# A nanobody against a plant MIF homolog

The starting design is a nanobody that sits mostly on loops of its target, a macrophage migration inhibitory factor (MIF) homolog from a flowering plant. All structures and outcomes here come from computation, and none has been tested by experiment.

Target sequence: MPCLNISTNVNLEGVDTSFVLSEATSTVAKLIGKPEAYVMIVLKGSVPMSFGGTEQPAAYAELVSIGGLNADVNKKLSAAISEMLETKLSIPKSRFFLKFYDTKGSFFGWNGSTF

Starting nanobody: QVQLVESGGGLVQAGGSLRLSCVVSGSISGKYIMGWYRQAPGKQRELVAAITNNDNTYYVDSVKGRFTISKDNAKKTVYLQMNSLKPEDTADYFCNLHLIESPNGQVWGQGTQVTVSS

Predicted starting complex, target first:
């Protein structure tokens, strides 16, 4: 039941955001071993952002999941998501932070209840 | 180790009914969600209905009021009762089990075909 929340200073006008959301969904589901039907991707563009004292293209993301996270999976997720952001949004991998959050079903709401 | 076997598909006239069954072999422990997915020719697989271990149910809008998901814990079986069937319900139907708090806890059945003739 992953949620990937991405913020970037890159303007998303003219970007095929449906493709970005679809590719991110597939990548997260595959690497975490979760059904795509329960994967959420949030993508926010044009967010005021600096990294290392500059406003060059950058991003920050958070990935929360009910299990399926560990050191090896997290390395693969970081590699795949940074590659996607570089190829689709021209964000250098060196200007992207990704934070992982492991949680449990009782701390994750869905369909008027928790998991 | 866990396996899912679907049954109950077939050919039915529009307006008719079918009941799909999904039998679980092996042990399930912990939190889970089971679902029925369908895939029409040339389309992507879509979630149709789901039920959690605590009986929280979900339906896609196109089947609300016509389809009912239920489970029988003693028989380790999940059902999809499909009423008022339409030709657009024609698809391969797949049972899925997801062990919510386990890594790689997803299992698929092999599918059962449903064909609704007009």
């Amino acid at each position: 039941m992953p949620c990937l929340n991405i913020s970037t200073n890159v303007n998303l006008e003219g970007v095929d955001t449906s493709f970005v959301l679809s590719e991110a969904t597939s990548t997260v589901a595959k690497l975490i071993g979760k059904p795509e039907a329960y994967v959420m991707i949030v993508l926010k563009g044009s967010v005021p952002m600096s990294f290392g004292g500059t406003e060059q293209p950058a991003a920050y993301a958070e990935l929360v999941s009910i299990g399926g996270l560990n050191a090896d999976v997290n390395k693969k997720l970081s590699a795949a998501i940074s590659e996607m952001l570089e190829t689709k949004l021209s964000i250098p991998k060196s200007r992207f932070f990704l934070k992982f959050y492991d949680t449990k079903g009782s701390f994750f709401g869905w369909n008027g209840s928790t998991f | 180790q866990v396996q899912l076997v679907e049954s109950g598909g077939g050919l039915v006239q529009a307006g008719g009914s079918l009941r799909l069954s999904c039998v679980v072999s092996g042990s399930i422990s912990g939190k889970y969600i089971m679902g029925w997915y369908r895939q029409a020719p040339g389309k992507q697989r879509e979630l149709v209905a789901a039920i959690t271990n605590n009986d929280n149910t979900y339906y896609v809008d196109s089947v609300k009021g016509r389809f009912t998901i239920s489970k029988d814990n003693a028989k380790k079986t999940v059902y999809l009762q499909m009423n008022s069937l339409k030709p657009e319900d024609t698809a391969d139907y797949f049972c899925n089990l997801h062990l919510i708090e386990s890594p790689n806890g997803q299992v698929w059945g092999q599918g059962t075909q449903v064909t609704v003739s007009s």

Numbering runs sequentially along each chain, with no antibody scheme. The binder's CDR1 touches the target's Y38, W110 and F115, CDR2 meets W110 and N111, and CDR3 lies across M1, K34, P35 and I66. Framework residue L47 rests on the target's A37 and Y38. Each round changes the current lead, the best design so far. Changes always name binder residues, and the partners they touch are the target's.

## CDR1, CDR2 and the target's aromatic rings

We begin with I33L and N56T. I33 packs against Y38 and W110, while N56 hydrogen-bonds to N111. Is this variant predicted to be a stronger binder? No, a far weaker one, with no reliable placement on the target. Both changes move a side-chain branch point and may spoil a close fit, but we cannot separate them.

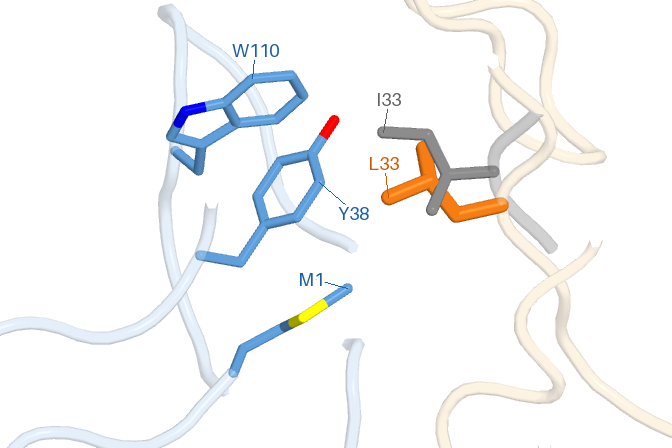
I33L near the target's M1, Y38 and W110, with the old side chain gray, the new one orange and target residues blue. Only one of the repeated predictions is pictured each time, with dashes for its possible hydrogen bonds; a bond that most other predictions lack is treated as absent in the text.

Next come I33V, N56D, Y58F and E101D. Besides the two positions just met, these involve Y58, which leans on W110, and E101, which touches I66 and hydrogen-bonds to the G105 backbone. What is the predicted binding outcome? A large reduction, again without a trustworthy pose. Each change is conservative, yet together they shorten two side chains and remove two hydrogen-bond donors.

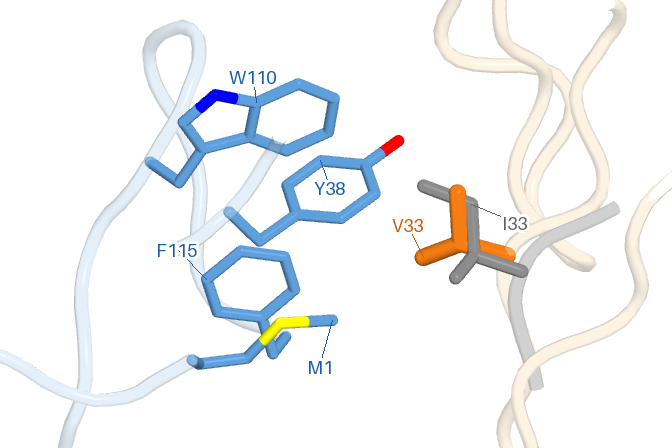
I33V beside the target's M1, Y38, W110 and F115.

Now take I33K, at the contact with Y38 and W110, with S102R, where serine only grazes K34. Does the variant show enhanced predicted affinity over the current lead? No, it is greatly diminished, and the complex is uncertain. A charge among aromatic rings may be costly to bury, and arginine could repel K34.

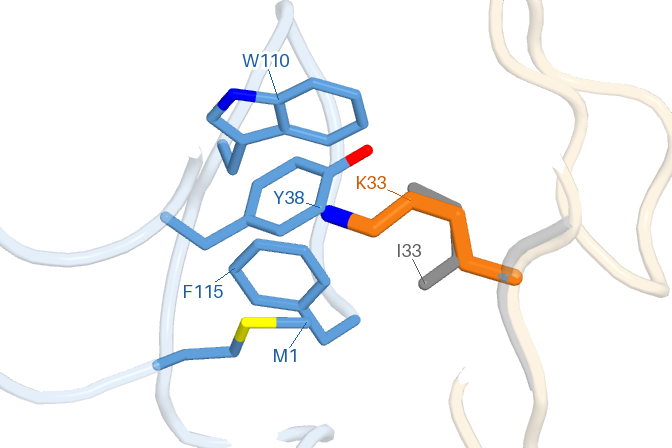
I33K with the target's M1, Y38, W110 and F115, the variant laid onto the earlier design's pose.

## CDR3 and its CDR2 neighbors

N56K replaces the hydrogen-bond partner of N111, and E101Y replaces the glutamate at I66 and G105. Does the modelled variant bind more tightly? No, far less tightly. No dependable pose emerges, so contacts cannot say which larger side chain is responsible.

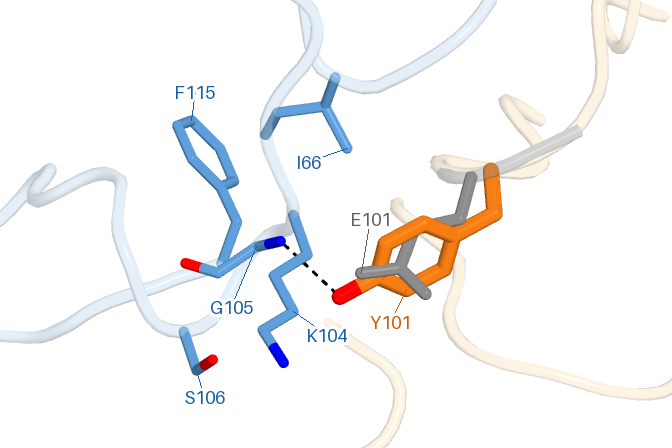
E101Y among the target's I66, K104, G105, S106 and F115.

Consider N56D, I100R, E101D and S102F. N56 and E101 hold N111 and G105, and S102 brushes K34. I100 nestles against M1, I66 and F115, with its backbone bonded to K34. Do these changes strengthen predicted binding? No, it gets much weaker, and the binder has no convincing placement. Arginine in that greasy site is one plausible cause among four.

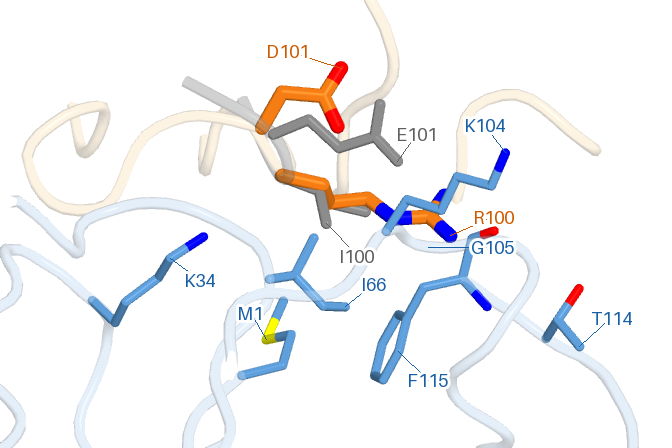
I100R and E101D near the target's M1, K34, I66, G105 and F115, the variant laid onto the earlier design's pose.

The next round pairs T57S with H98F. T57 bonds to N111 through its backbone, while H98 touches M1, K34 and P35 and hydrogen-bonds to K34. Up, down or flat: where does predicted binding go? Up. S57 keeps the backbone bond. F98 gives up the bond to K34 and packs against M1, P35 and Y38, while I33 trades W110 for M1 and F115. A nonpolar ring probably suits this hydrophobic patch better than histidine, though it is not tested alone. Both changes enter the current lead.

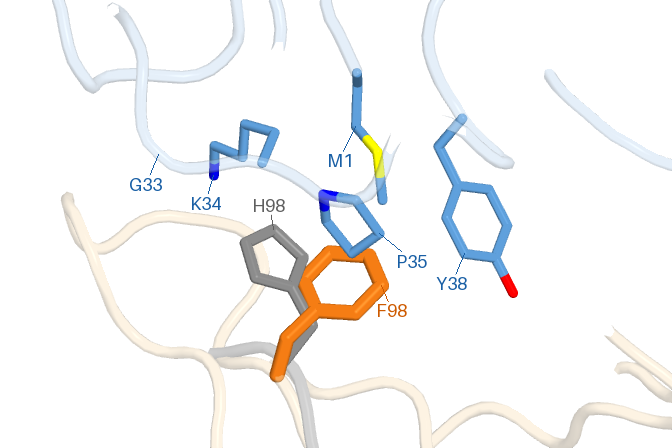
H98F with the target's M1, G33, K34, P35 and Y38.

## The contacts around W110 and N111

Try I33V with T52W. I33 now contacts M1, Y38 and F115, and T52 hardly reaches W110. Is this a stronger binder in the prediction? No, much weaker. W52 packs against W110 and F115, but V33 only skims Y38, K31 loses F115, and N56 loses its bond to N111. The new packing apparently cannot offset these losses.

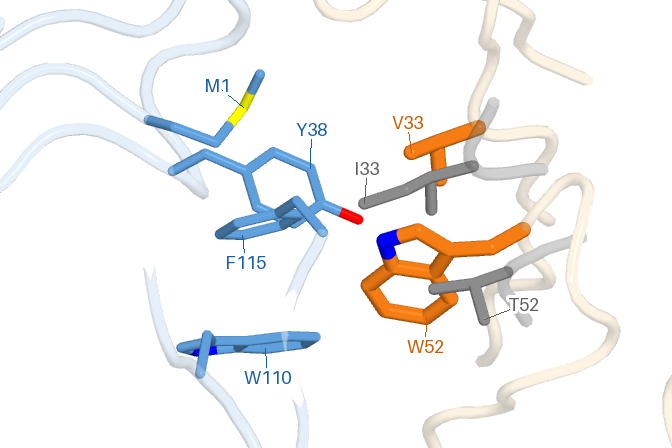
I33V and T52W by the target's M1, Y38, W110 and F115.

What is the computed outcome of N56V and E101D, when N56 bonds to both W110 and N111 and E101 reaches I66 and G105? A large reduction, with no credible pose. Valine has no side-chain hydrogen bonds to offer, and aspartate may be too short to reach G105.

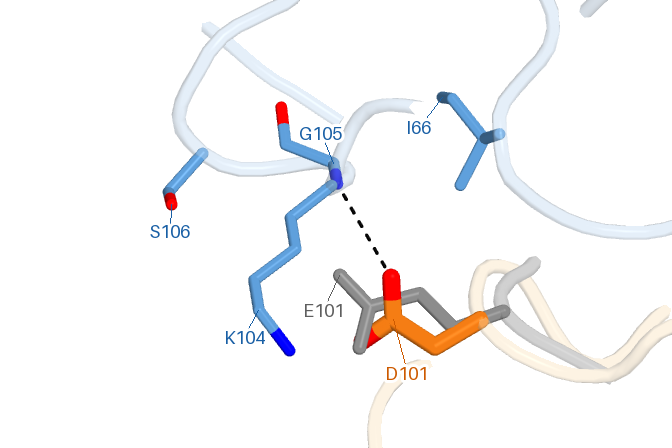
E101D near the target's I66, K104, G105 and S106.

## CDR3 along K34 and I66

I100H changes the residue lying on M1, I66 and F115, and S102N changes one whose backbone now bonds to K34. Is modelled affinity enhanced? No, diminished. H100 keeps M1, F115 and its backbone bond but loses I66, and N102 makes no lasting contact. E101 also lets go of G105, and K31 of F115. A polar ring may fit here less well than isoleucine.

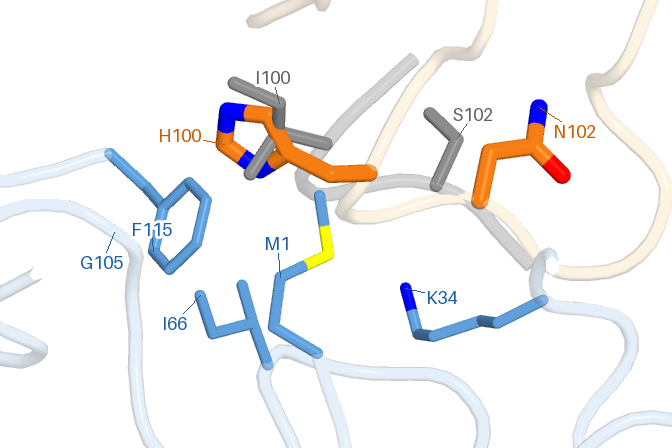
I100H and S102N with the target's M1, K34, I66, G105 and F115.

Now combine I33L, E101Y, S102E and N104G. I33 touches M1, Y38 and F115, E101 holds I66 and G105, S102 bonds to K34, and N104 grazes G33. Is the variant expected to bind more tightly than the current lead? No, less tightly. Y101 keeps the old contacts and adds K104, while G104 only skims the target. L33 and K31 both lose F115, and E102 loses the K34 bond, which may outweigh the gains.

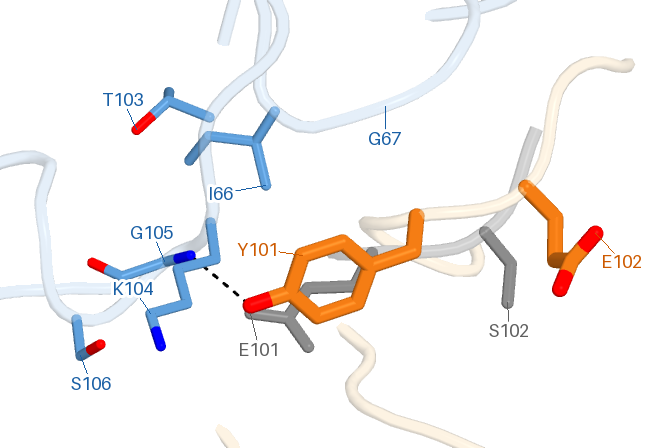
E101Y and S102E near the target's I66, G67, T103, K104, G105 and S106.

Do E101Y and S102E alone, at those same contacts with I66, G105 and K34, strengthen predicted binding? No, it gets weaker. Y101 again adds K104, and E102 again loses the K34 bond. This pair is therefore enough to do harm, perhaps by shifting the loop's backbone.

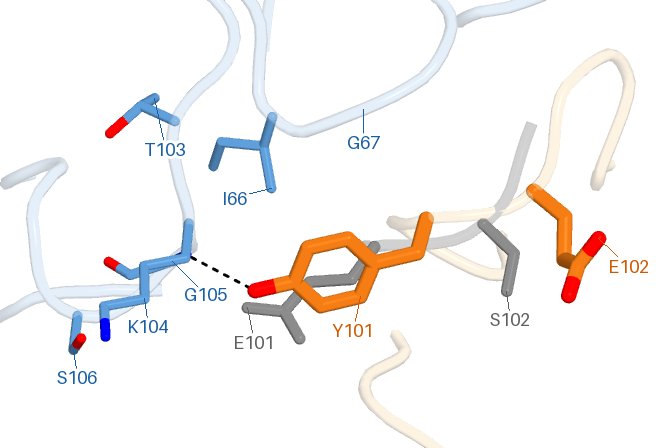
E101Y and S102E beside the target's I66, G67, T103, K104, G105 and S106.

I100L reshapes the side chain on M1, I66 and F115, and E101K reverses the charge next to G105. Does computed binding go up, go down or stay flat? Down. K101 forms a salt bridge with D102 and bonds to the T103 backbone in place of G105. L100 loses M1, and K31 loses F115. An attractive new ion pair seems not to repay the lost contacts.

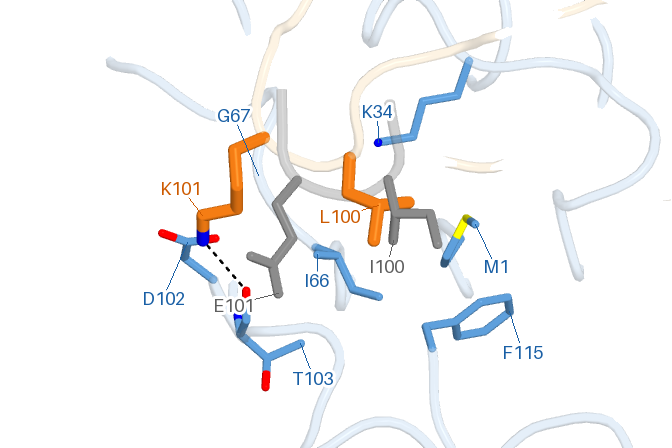
E101K and I100L with the target's M1, K34, I66, D102, T103 and F115.

Next are S57T, L99Y, P103S and Q106M. S57 bonds through its backbone to N111, L99 and P103 lightly touch K34 and G68, and Q106 rests on P35. Is this variant a stronger predicted binder? Yes, stronger. T57 keeps the bond, Y99 adds a backbone bond to K34, and S103 brushes I32, G33 and G68. M106 packs against both K34 and P35, plausibly because methionine suits their nonpolar carbons. No single change can claim the credit, and all four carry forward, restoring the original T57.

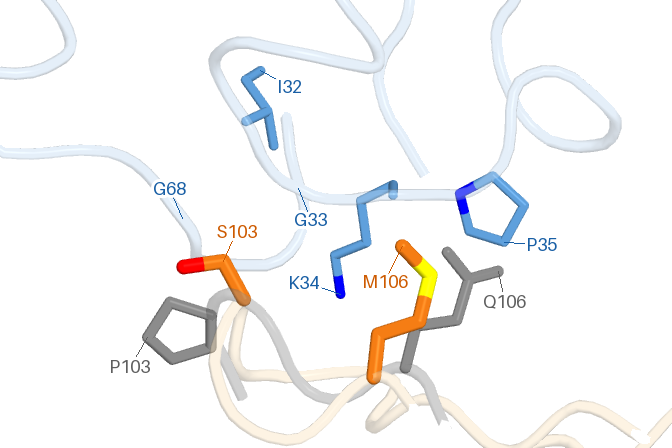
P103S and Q106M along the target's I32, G33, K34, P35 and G68.

## The target's C-terminal loop

Take K31V, T57Q, Y99W and I100W. K31 bonds to the F115 backbone, T57 to N111 and Y99 to K34, while I100 touches M1, I66 and F115 and also bonds to K34. What happens to predicted binding? A large reduction. Q57 keeps its backbone bond, but V31 and W99 have no stable contacts, and W100 retains only I66. E101 and S102 lose their holds too, suggesting that the bulky rings displace CDR3.

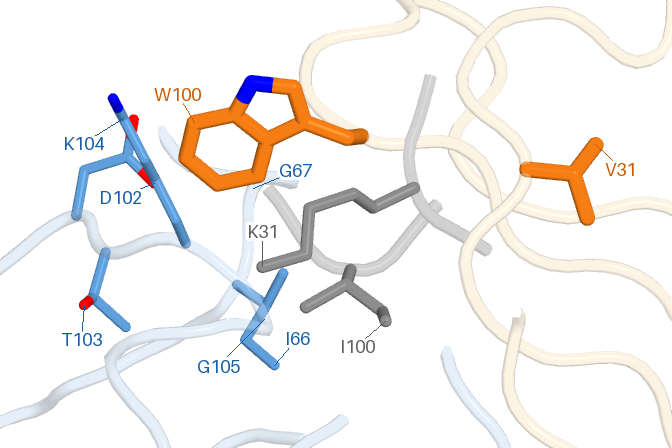
I100W and K31V, with the target's I66, G67 and D102 through G105, the old binder laid onto the new pose.

T52W comes with N54E this time. T52 scarcely meets W110, and N54 has no persistent partner. Is predicted affinity enhanced over the current lead? Yes, enhanced. W52 packs against W110 and F115 and bonds to the T114 backbone. N56 switches its bond from N111 to S113, while Y99 and S102 release K34. E54 makes no steady contact, so tryptophan is the likelier contributor. Its earlier failure may reflect the accompanying I33V, although the lead also differed then. Both changes are kept.

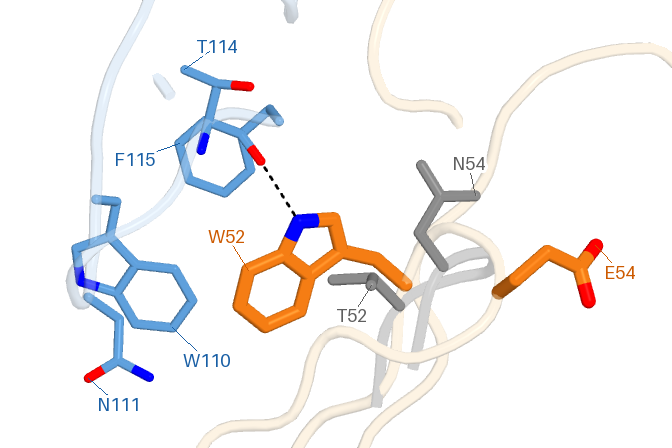
T52W and N54E near the target's W110, N111, T114 and F115.

W52Y alters the ring that meets W110, T114 and F115, and Y58M the ring on W110 and N111. Does the modelled variant bind more tightly? No, far less tightly. Y52 keeps only F115 and M58 only W110. Earlier bonds to N111 and K34 return, but apparently cannot replace the lost aromatic packing and T114 bond.

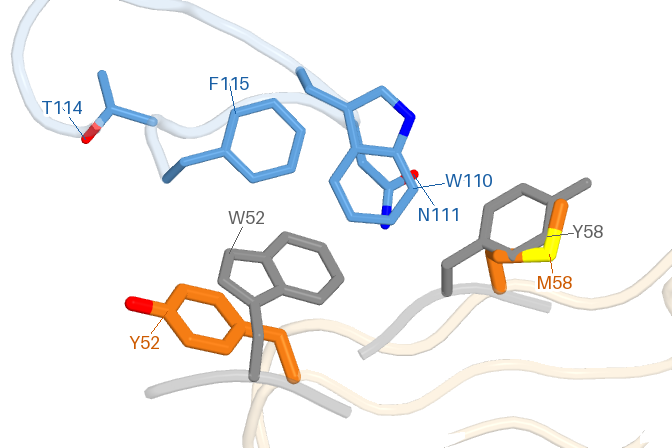
W52Y and Y58M with the target's W110, N111, T114 and F115.

## What this target wants

The best design carries T52W, N54E, H98F, L99Y, P103S and Q106M. It is predicted to bind far better than the start, with a confidently modelled interface.

Final nanobody: QVQLVESGGGLVQAGGSLRLSCVVSGSISGKYIMGWYRQAPGKQRELVAAIWNEDNTYYVDSVKGRFTISKDNAKKTVYLQMNSLKPEDTADYFCNLFYIESSNGMVWGQGTQVTVSS

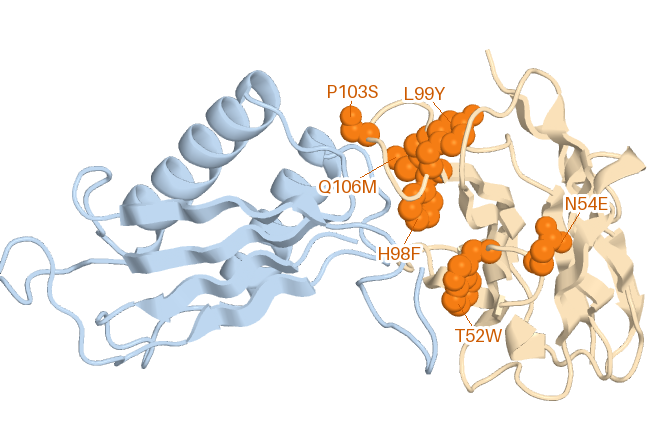
The final complex, with the target pale blue, the binder pale orange and side chains that differ from the start as orange spheres.

The predictions favor nonpolar cover for two patches. On the target's M1, K34, P35 and Y38, they favor an aromatic F98 with hydrophobic I33, L47, I100 and M106 around it. On W110 and F115, they favor the large ring of W52, with Y58 also against W110. Hydrogen bonds complete the interface: K31 to the F115 backbone, W52 to the T114 backbone, a small polar N56 to S113, E101 to the G105 backbone, and the backbones of T57 and I100 to N111 and K34.

Every variant that replaces the binder's I33, N56, I100, E101 or S102 fares worse, though always with other changes present, so the case against each is circumstantial. The predictions favor keeping these residues, and avoiding charge at 33 or 100, extra bulk at 100, a shorter side chain at 101, and the joint loss of W52 and Y58.